Student: The target is an HTH marR-type domain-containing protein from Desulfovibrio: MHERRVSFGYRIGQLHRLAAQHIRRNLAPLGIEQGQVPFLAELFHEEGQTQEMLAARLHIDKGVTARTLARLEEAGLVLRRQNPANRRQKLVYLAESMRSRREEFFAPLHRLTEELAQGFSEEERAATLALLDRMIGNLCCQRIVDDEAVRGHAQCAVPPCRSVPDSGE

The starting nanobody, numbered sequentially, is: QVQLVESGGGLVQPGGSLRLSCAASRSLSEFSFIGWYRQAPGKERESVASHTIGLPITYADSVKGRFTISRDNAKNTVYLQMNSLKPEDTAVYYCTTILFGGGRWSWGQGTQVTVSS

Modelled complex:
Amino acid sequence: MHERRVSFGYRIGQLHRLAAQHIRRNLAPLGIEQGQVPFLAELFHEEGQTQEMLAARLHIDKGVTARTLARLEEAGLVLRRQNPANRRQKLVYLAESMRSRREEFFAPLHRLTEELAQGFSEEERAATLALLDRMIGNLCCQRIVDDEAVRGHAQCAVPPCRSVPDSGE
Amino acid sequence: QVQLVESGGGLVQPGGSLRLSCAASRSLSEFSFIGWYRQAPGKERESVASHTIGLPITYADSVKGRFTISRDNAKNTVYLQMNSLKPEDTAVYYCTTILFGGGRWSWGQGTQVTVSS
């Protein structure tokens, strides 16, 4: 099929399914479902985020985010607390049982990265990560090349990546 | 958040040179992509020079051999050296970056370059 030779979408789909199988097999001993991995990884980076911030940063639907966090809380891996200053917000934290297992959680993910990059030079590995970042950036904002928000030019028409700041600092 | 501030634009005669600077609020080592774009009046914004980490620097055909992108890591600053300037190079020049793992473009405010007799 000629379309496969040039299709990023075909390759991304294949990689997603294969990585998901790898993740599922290697995180099952921790009681972690593959769909939960992005949320846990983000919380290891920064706890105390709102559900809305997590959904936007991860590019995951709000409904899926809410259901996934509920299952994580039910499994005792995260805690959700209402923000006393804003009762419409829930803040998400790692449970202590999960926080203490950081290395067990990340080791399979690091191994997946090493398997994917097997035989890559240092330059190829860096370029692959950078090109993936560019593709993600292109999908997050239709007008990335014409991003006028910085200069008073036309704004990106779509809220970029659900418009959650990368940090609150 | 990444802040980028361009400077060094101005009025220059054909054949002249300018060096644009882009000061970043983050270490340059945090970026997976650094580039310069420009937009002339009535035209679409176009890539001028770009560097995806791990790959060779690329230049637009219209500027090859005349423009050079470079960096000073100690100053967190990216440069665009522009030589042999032509009236067609008249535009607002923008610096842009992507953080590793972020997948988000950051843009400077732009700096005006005018090449005129």
């Amino acid at each position: 099929m000629h379309e496969r030779r040039v299709s990023f979408g075909y390759r991304i789909g294949q990689l997603h399914r294969l990585a998901a199988q790898h993740i599922r097999r290697n995180l099952a001993p921790l009681g972690i479902e593959q769909g939960q991995v992005p949320f846990l990884a983000e919380l290891f980076h920064e706890e105390g985020q709102t559900q809305e911030m997590l959904a936007a940063r991860l590019h995951i639907d709000k409904g899926v985010t809410a259901r996934t966090l509920a299952r994580l809380e039910e499994a005792g891996l995260v805690l959700r607390r209402q923000n006393p200053a804003n009762r419409r917000q829930k803040l998400v934290y790692l449970a202590e049982s999960m926080r203490s297992r950081r290395e067990e959680f990340f080791a399979p993910l690091h191994r997946l990265t090493e398997e994917l990059a097997q035989g890559f030079s240092e330059e190829e590995r860096a370029a692959t990560l950078a090109l993936l970042d560019r593709m993600i950036g292109n999908l997050c904002c239709q007008r990335i090349v014409d991003d006028e928000a910085v200069r008073g030019h036309a704004q990106c028409a779509v809220p970029p990546c659900r418009s959650v700041p990368d940090s609150g600092e | 958040q990444v802040q980028l501030v361009e400077s060094g634009g101005g009025l220059v005669q054909p054949g002249g040179s300018l060096r644009l600077s882009c000061a970043a609020s983050r270490s340059l080592s945090e970026f997976s992509f650094i580039g310069w774009y420009r937009q002339a009046p009535g035209k679409e914004r176009e890539s001028v020079a770009s560097h995806t980490i791990g790959l060779p620097i690329t230049y637009a055909d219209s500027v090859k051999g005349r423009f050079t992108i470079s960096r000073d890591n100690a100053k967190n600053t990216v440069y665009l050296q522009m030589n042999s300037l032509k009236p067609e190079d008249t535009a607002v020049y923008y610096c842009t970056t992507i953080l590793f793992g972020g997948g988000r473009w950051s843009w400077g405010q732009g700096t005006q370059v005018t090449v005129s007799s």

Tutor: The structures and binding effects here are predictions, not measurements, and may be mistaken.

Student: Is S32->W/I98->Y predicted to hurt or help binding?

Tutor: It is predicted to hurt badly. The binder's S32, in CDR1, lies against target A130 and hydrogen-bonds to D133, while its I98, in CDR3, rests on target R134. With both enlarged, no reliable pose emerges. Crowding is plausible, but neither edit can be singled out.

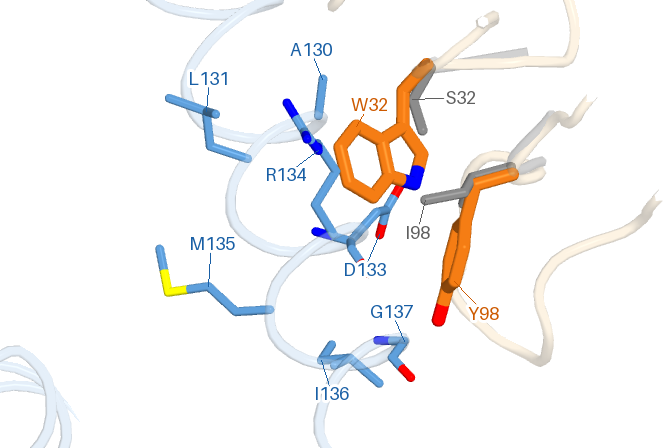
S32->W/I98->Y overlaid on the earlier pose near target A130, D133 and R134, with old side chains gray, new ones orange and target residues blue. In every panel, a dashed line is a polar contact in that particular model; a bond that most other predictions lack is treated as absent in the text.

Student: Does S32->K make a better or worse binder?

Tutor: A much worse one, by prediction. Lysine could in principle pair with target D133, yet the complex becomes uncertain. Its long chain may not fit beside A130.

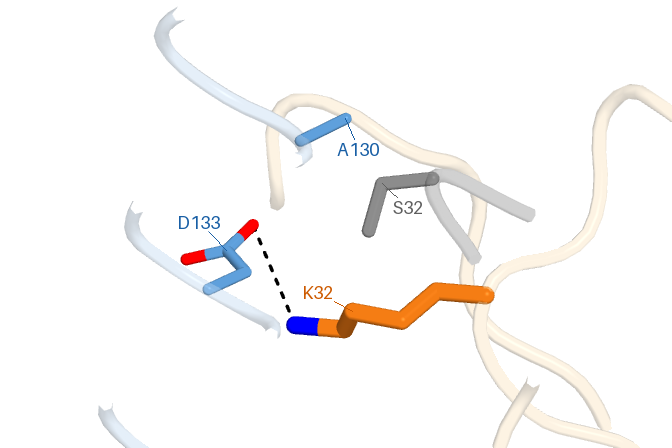
S32->K beside target A130 and D133.

Student: Would G103->Y be expected to raise or lower binding?

Tutor: It is expected to lower it. G103, in the binder's CDR3, makes a backbone-to-backbone hydrogen bond with target G137. Tyrosine leaves no dependable pose, perhaps because that close approach suits glycine's flexibility and small size.

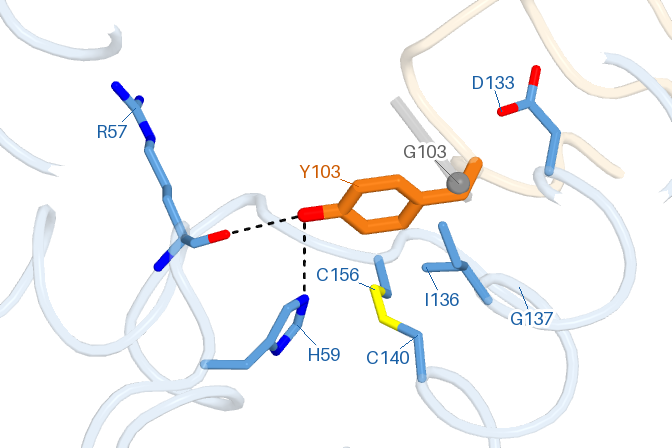
G103->Y near target D133, I136 and G137.

Student: Does W105->Y give the target a stronger partner?

Tutor: Yes, a stronger one in the model. The CDR3 tryptophan lies against target G137. Tyrosine keeps that contact and adds packing and a hydrogen bond with N138, which suits a ring with a polar tip. The pose shifts, and binder T52 and I98 gain packing against target R134 and D133, respectively. This becomes the running best.

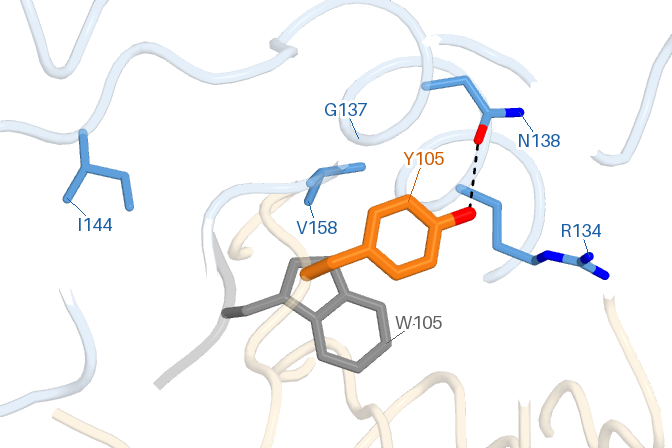
W105->Y near target R134, G137 and N138.

Student: If we make F33->L/Y105->R, do we lose predicted affinity?

Tutor: Yes, predicted affinity falls sharply, and the binder has no convincing placement. Two rings go at once: F33 from against target R134, and Y105 from G137 and N138. Losing either flat surface could be responsible.

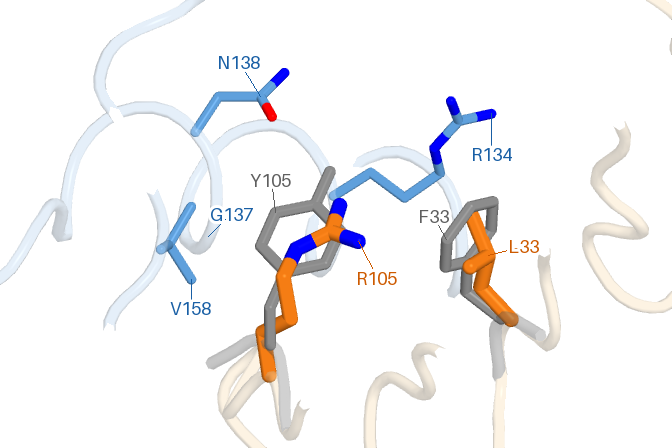
F33->L/Y105->R overlaid on the earlier pose near target R134, G137 and N138.

Student: Imagine the running best with G102->Y/S106->R. How does its modelled affinity compare?

Tutor: Predicted affinity is higher. In CDR3, G102 only grazes target D133, whereas tyrosine reaches target H45 and hydrogen-bonds to it. S106 has no lasting contact, and arginine there just brushes target Q155. The pose also moves, so the credit cannot be divided. Both edits carry forward.

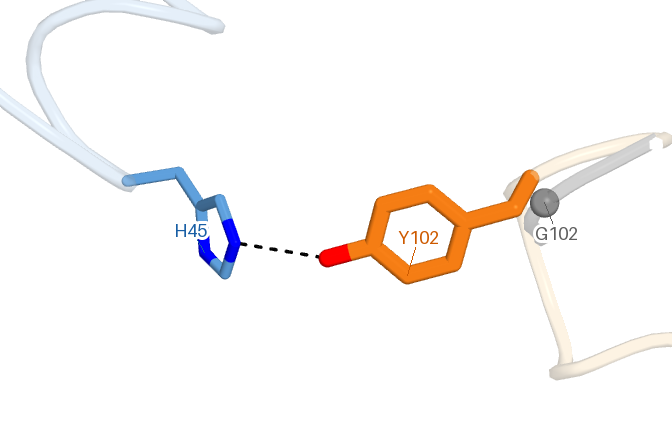
G102->Y, from the paired edit, with target H45.

Student: Does Y102->F help or hurt?

Tutor: Neither, by prediction. Removing the hydroxyl removes the hydrogen bond to target H45, leaving faint contact with H45 and D133. That bond therefore seems dispensable. The running best keeps tyrosine.

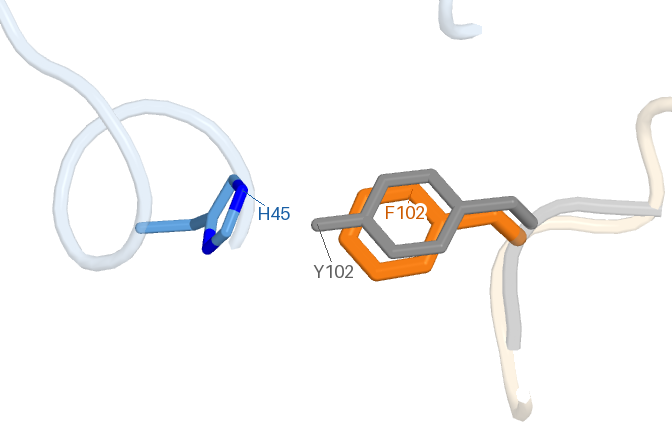
Y102->F beside target H45.

Student: Is the binder better or worse with Y105->H?

Tutor: Far worse, the model suggests, with no trustworthy pose. Histidine is aromatic and can hydrogen-bond, but it is shorter and more polar, so it may fail to cover target G137 while reaching N138.

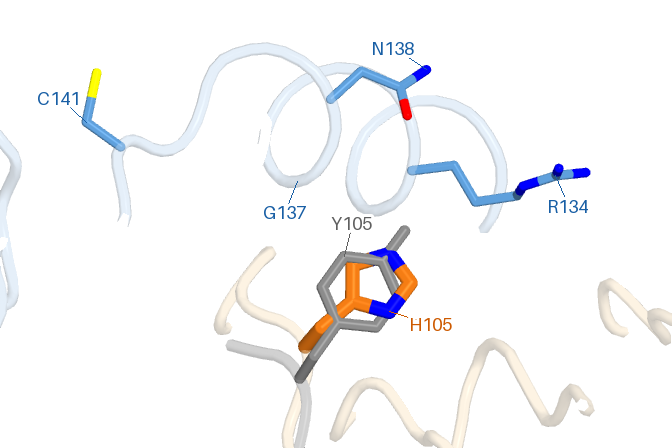
Y105->H near target G137 and N138.

Student: Would S32->I be expected to raise or lower binding?

Tutor: It is predicted to lower it steeply. A hydrophobic side chain might seem suited to target A130, but the docking becomes unreliable. As with lysine, I suspect too much bulk beside A130 and D133.

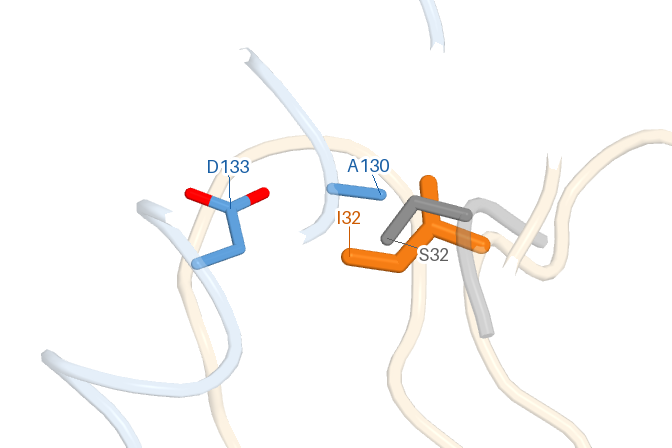
S32->I beside target A130 and D133.

Student: Does G103->R make a stronger partner than the running best?

Tutor: No, a much weaker one is predicted. Although acidic target D133 is nearby, no clear binding mode appears. Arginine may disturb the backbone approach that glycine makes to G137.

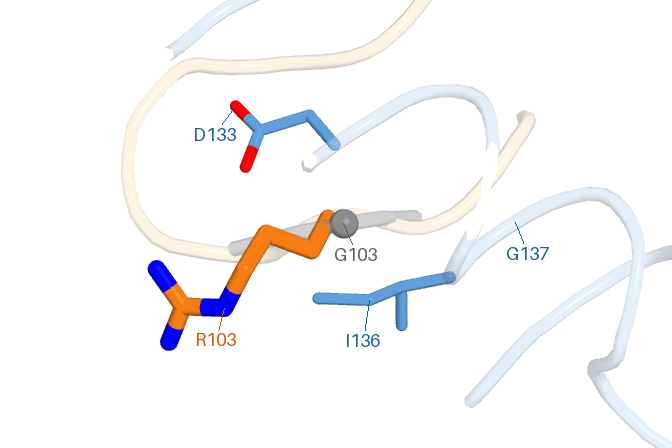
G103->R near target D133, I136 and G137.

Student: Are we expected to lose affinity with T52->Q?

Tutor: Yes, computed affinity drops greatly. T52, in CDR2, nestles against target A130, L131 and R134 and hydrogen-bonds to R134. Glutamine keeps all this and adds a bond to the A130 backbone. However, the pose shifts and binder W107 loses contact with target V158. The local contacts don't explain the drop, though the longer side chain may displace the binder.

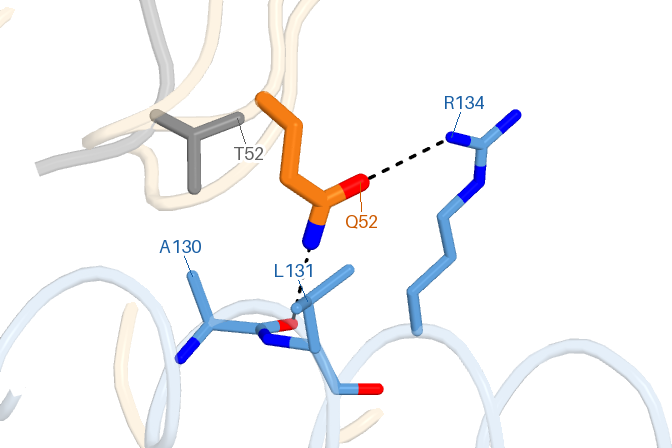
T52->Q against target A130, L131 and R134.

Student: How would a version differing only by G103->M compare?

Tutor: Its expected affinity is lower. Methionine preserves the backbone bond to target G137 and adds packing against D133 and I136. As the binder shifts, its R104 meets target C156 and its W107 leaves V158. Since tyrosine and arginine also lose here, glycine's value may lie in the loop shape it allows.

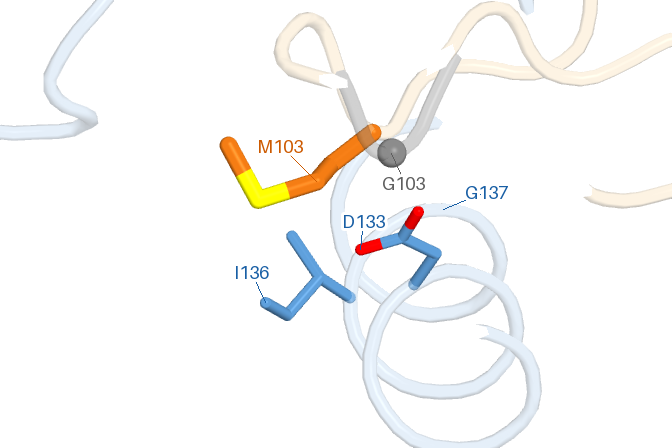
G103->M near target D133, I136 and G137.

Student: Does S32->G hurt or help?

Tutor: It helps, according to the prediction. Glycine gives up the hydrogen bond to target D133 and scarcely reaches A130, and in the shifted pose binder T52 loses its packing against target R134. Those losses don't explain a gain. Given how the larger residues fare, extra room or backbone freedom may matter more than serine's bond. This is the new running best.

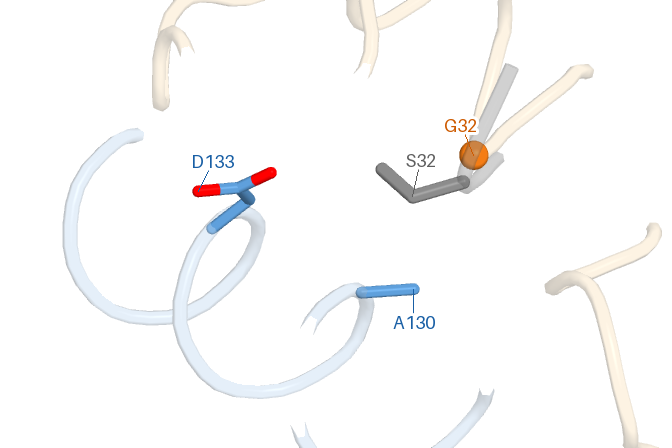
S32->G beside target A130 and D133.

Student: Does Y105->W now make a better or worse binder?

Tutor: A worse one, as modelled. The pose moves, and tryptophan touches target G137 and this time hydrogen-bonds to N138, but it lacks tyrosine's packing against N138. Tyrosine's advantage thus seems to involve fit as well as the bond.

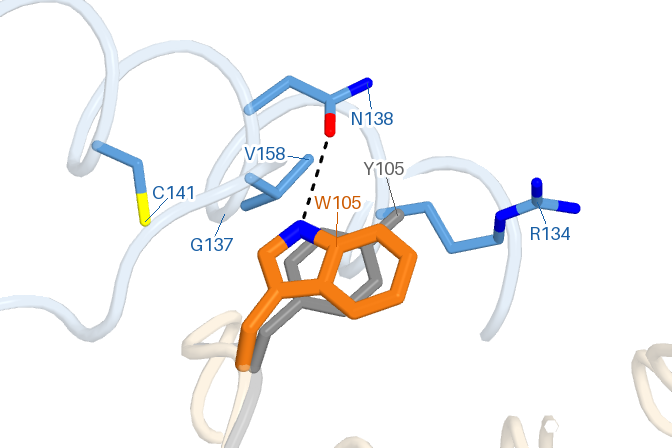
Y105->W near target G137 and N138, with the old binder overlaid on the new pose.

Student: Is I53->A/G101->D predicted to raise or lower binding?

Tutor: It is expected to lower it a great deal. In CDR2, I53 rests on target A126, and alanine trades that for a backbone bond with A127. In CDR3, G101 bonds through its backbone to target D133, while aspartate loses that bond and brings like charges near each other. The binder moves, its R104 gaining a bond to target Q155 and its Y102 losing the one to H45. Lost packing or repulsion could each contribute.

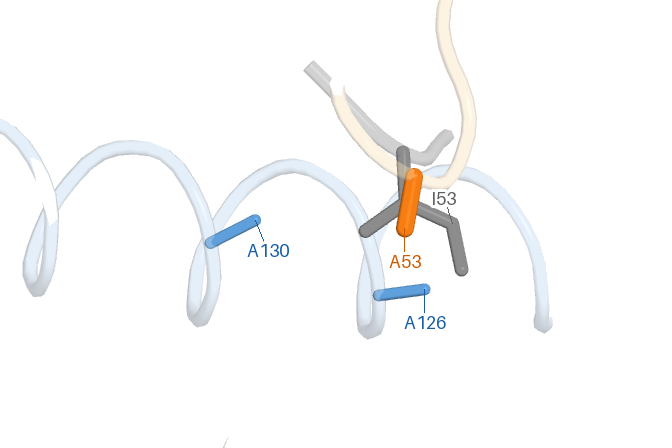
I53->A, from the paired edit, near target A126 and A130.

Student: Does G101->R give the target a stronger partner?

Tutor: No, the prediction is a far weaker one. Arginine forms a salt bridge with target E42 and both bonds to and leans on H45, while binder Y102 swaps H45 for E42 and R57. But the shifted binder loses G101's bond to target D133, G103's bond to G137 and F100's packing against L129. The new contacts apparently cannot repay pulling CDR3 from its place on the helix.

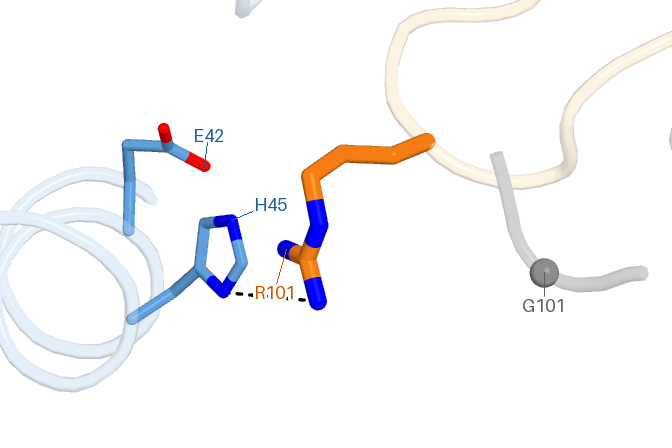
G101->R near target E42 and H45, with the old binder overlaid on the new pose.

Student: Which design is best overall?

Tutor: The one carrying S32->G/G102->Y/W105->Y/S106->R. It is predicted to bind far better than the start, with moderate confidence in its interface: QVQLVESGGGLVQPGGSLRLSCAASRSLSEFGFIGWYRQAPGKERESVASHTIGLPITYADSVKGRFTISRDNAKNTVYLQMNSLKPEDTAVYYCTTILFGYGRYRWGQGTQVTVSS

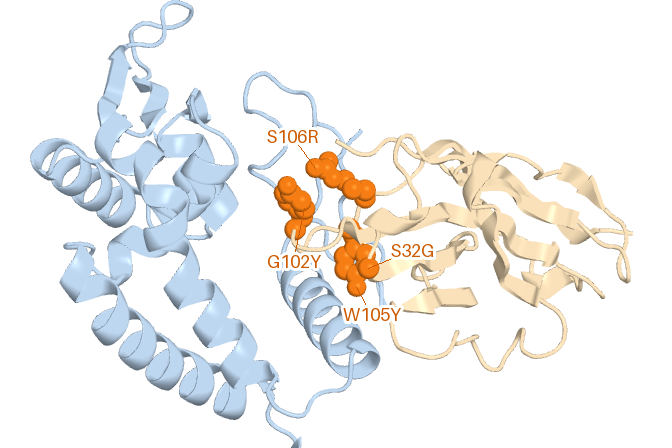
The final complex, with the target pale blue, the binder pale orange and side chains differing from the start as orange spheres.

Student: What does this target want from a binder?

Tutor: The predictions favor a close fit along the target's helix from A126 to N138. Hydrophobic binder residues cover it: I53 on A126, L55 on A127 and L131, F100 on L129 and A130, F33 on R134, and I98 on D133 and R134, although none is tested alone. Compact, polar T52 touches target L131 and hydrogen-bonds to R134.

They also favor glycine at binder position 32, and at 101 and 103, where the backbone bonds to target D133 and G137. Tyrosine is preferred at 105, against target G137 and N138. At 102, near target H45, tyrosine and phenylalanine serve about equally, in designs that also carry R106.

The predictions argue against bulk at 32, 101 and 103, glutamine at 52, and histidine or tryptophan at 105. Be wary of extra contacts that come with moving the binder from its seat on the helix.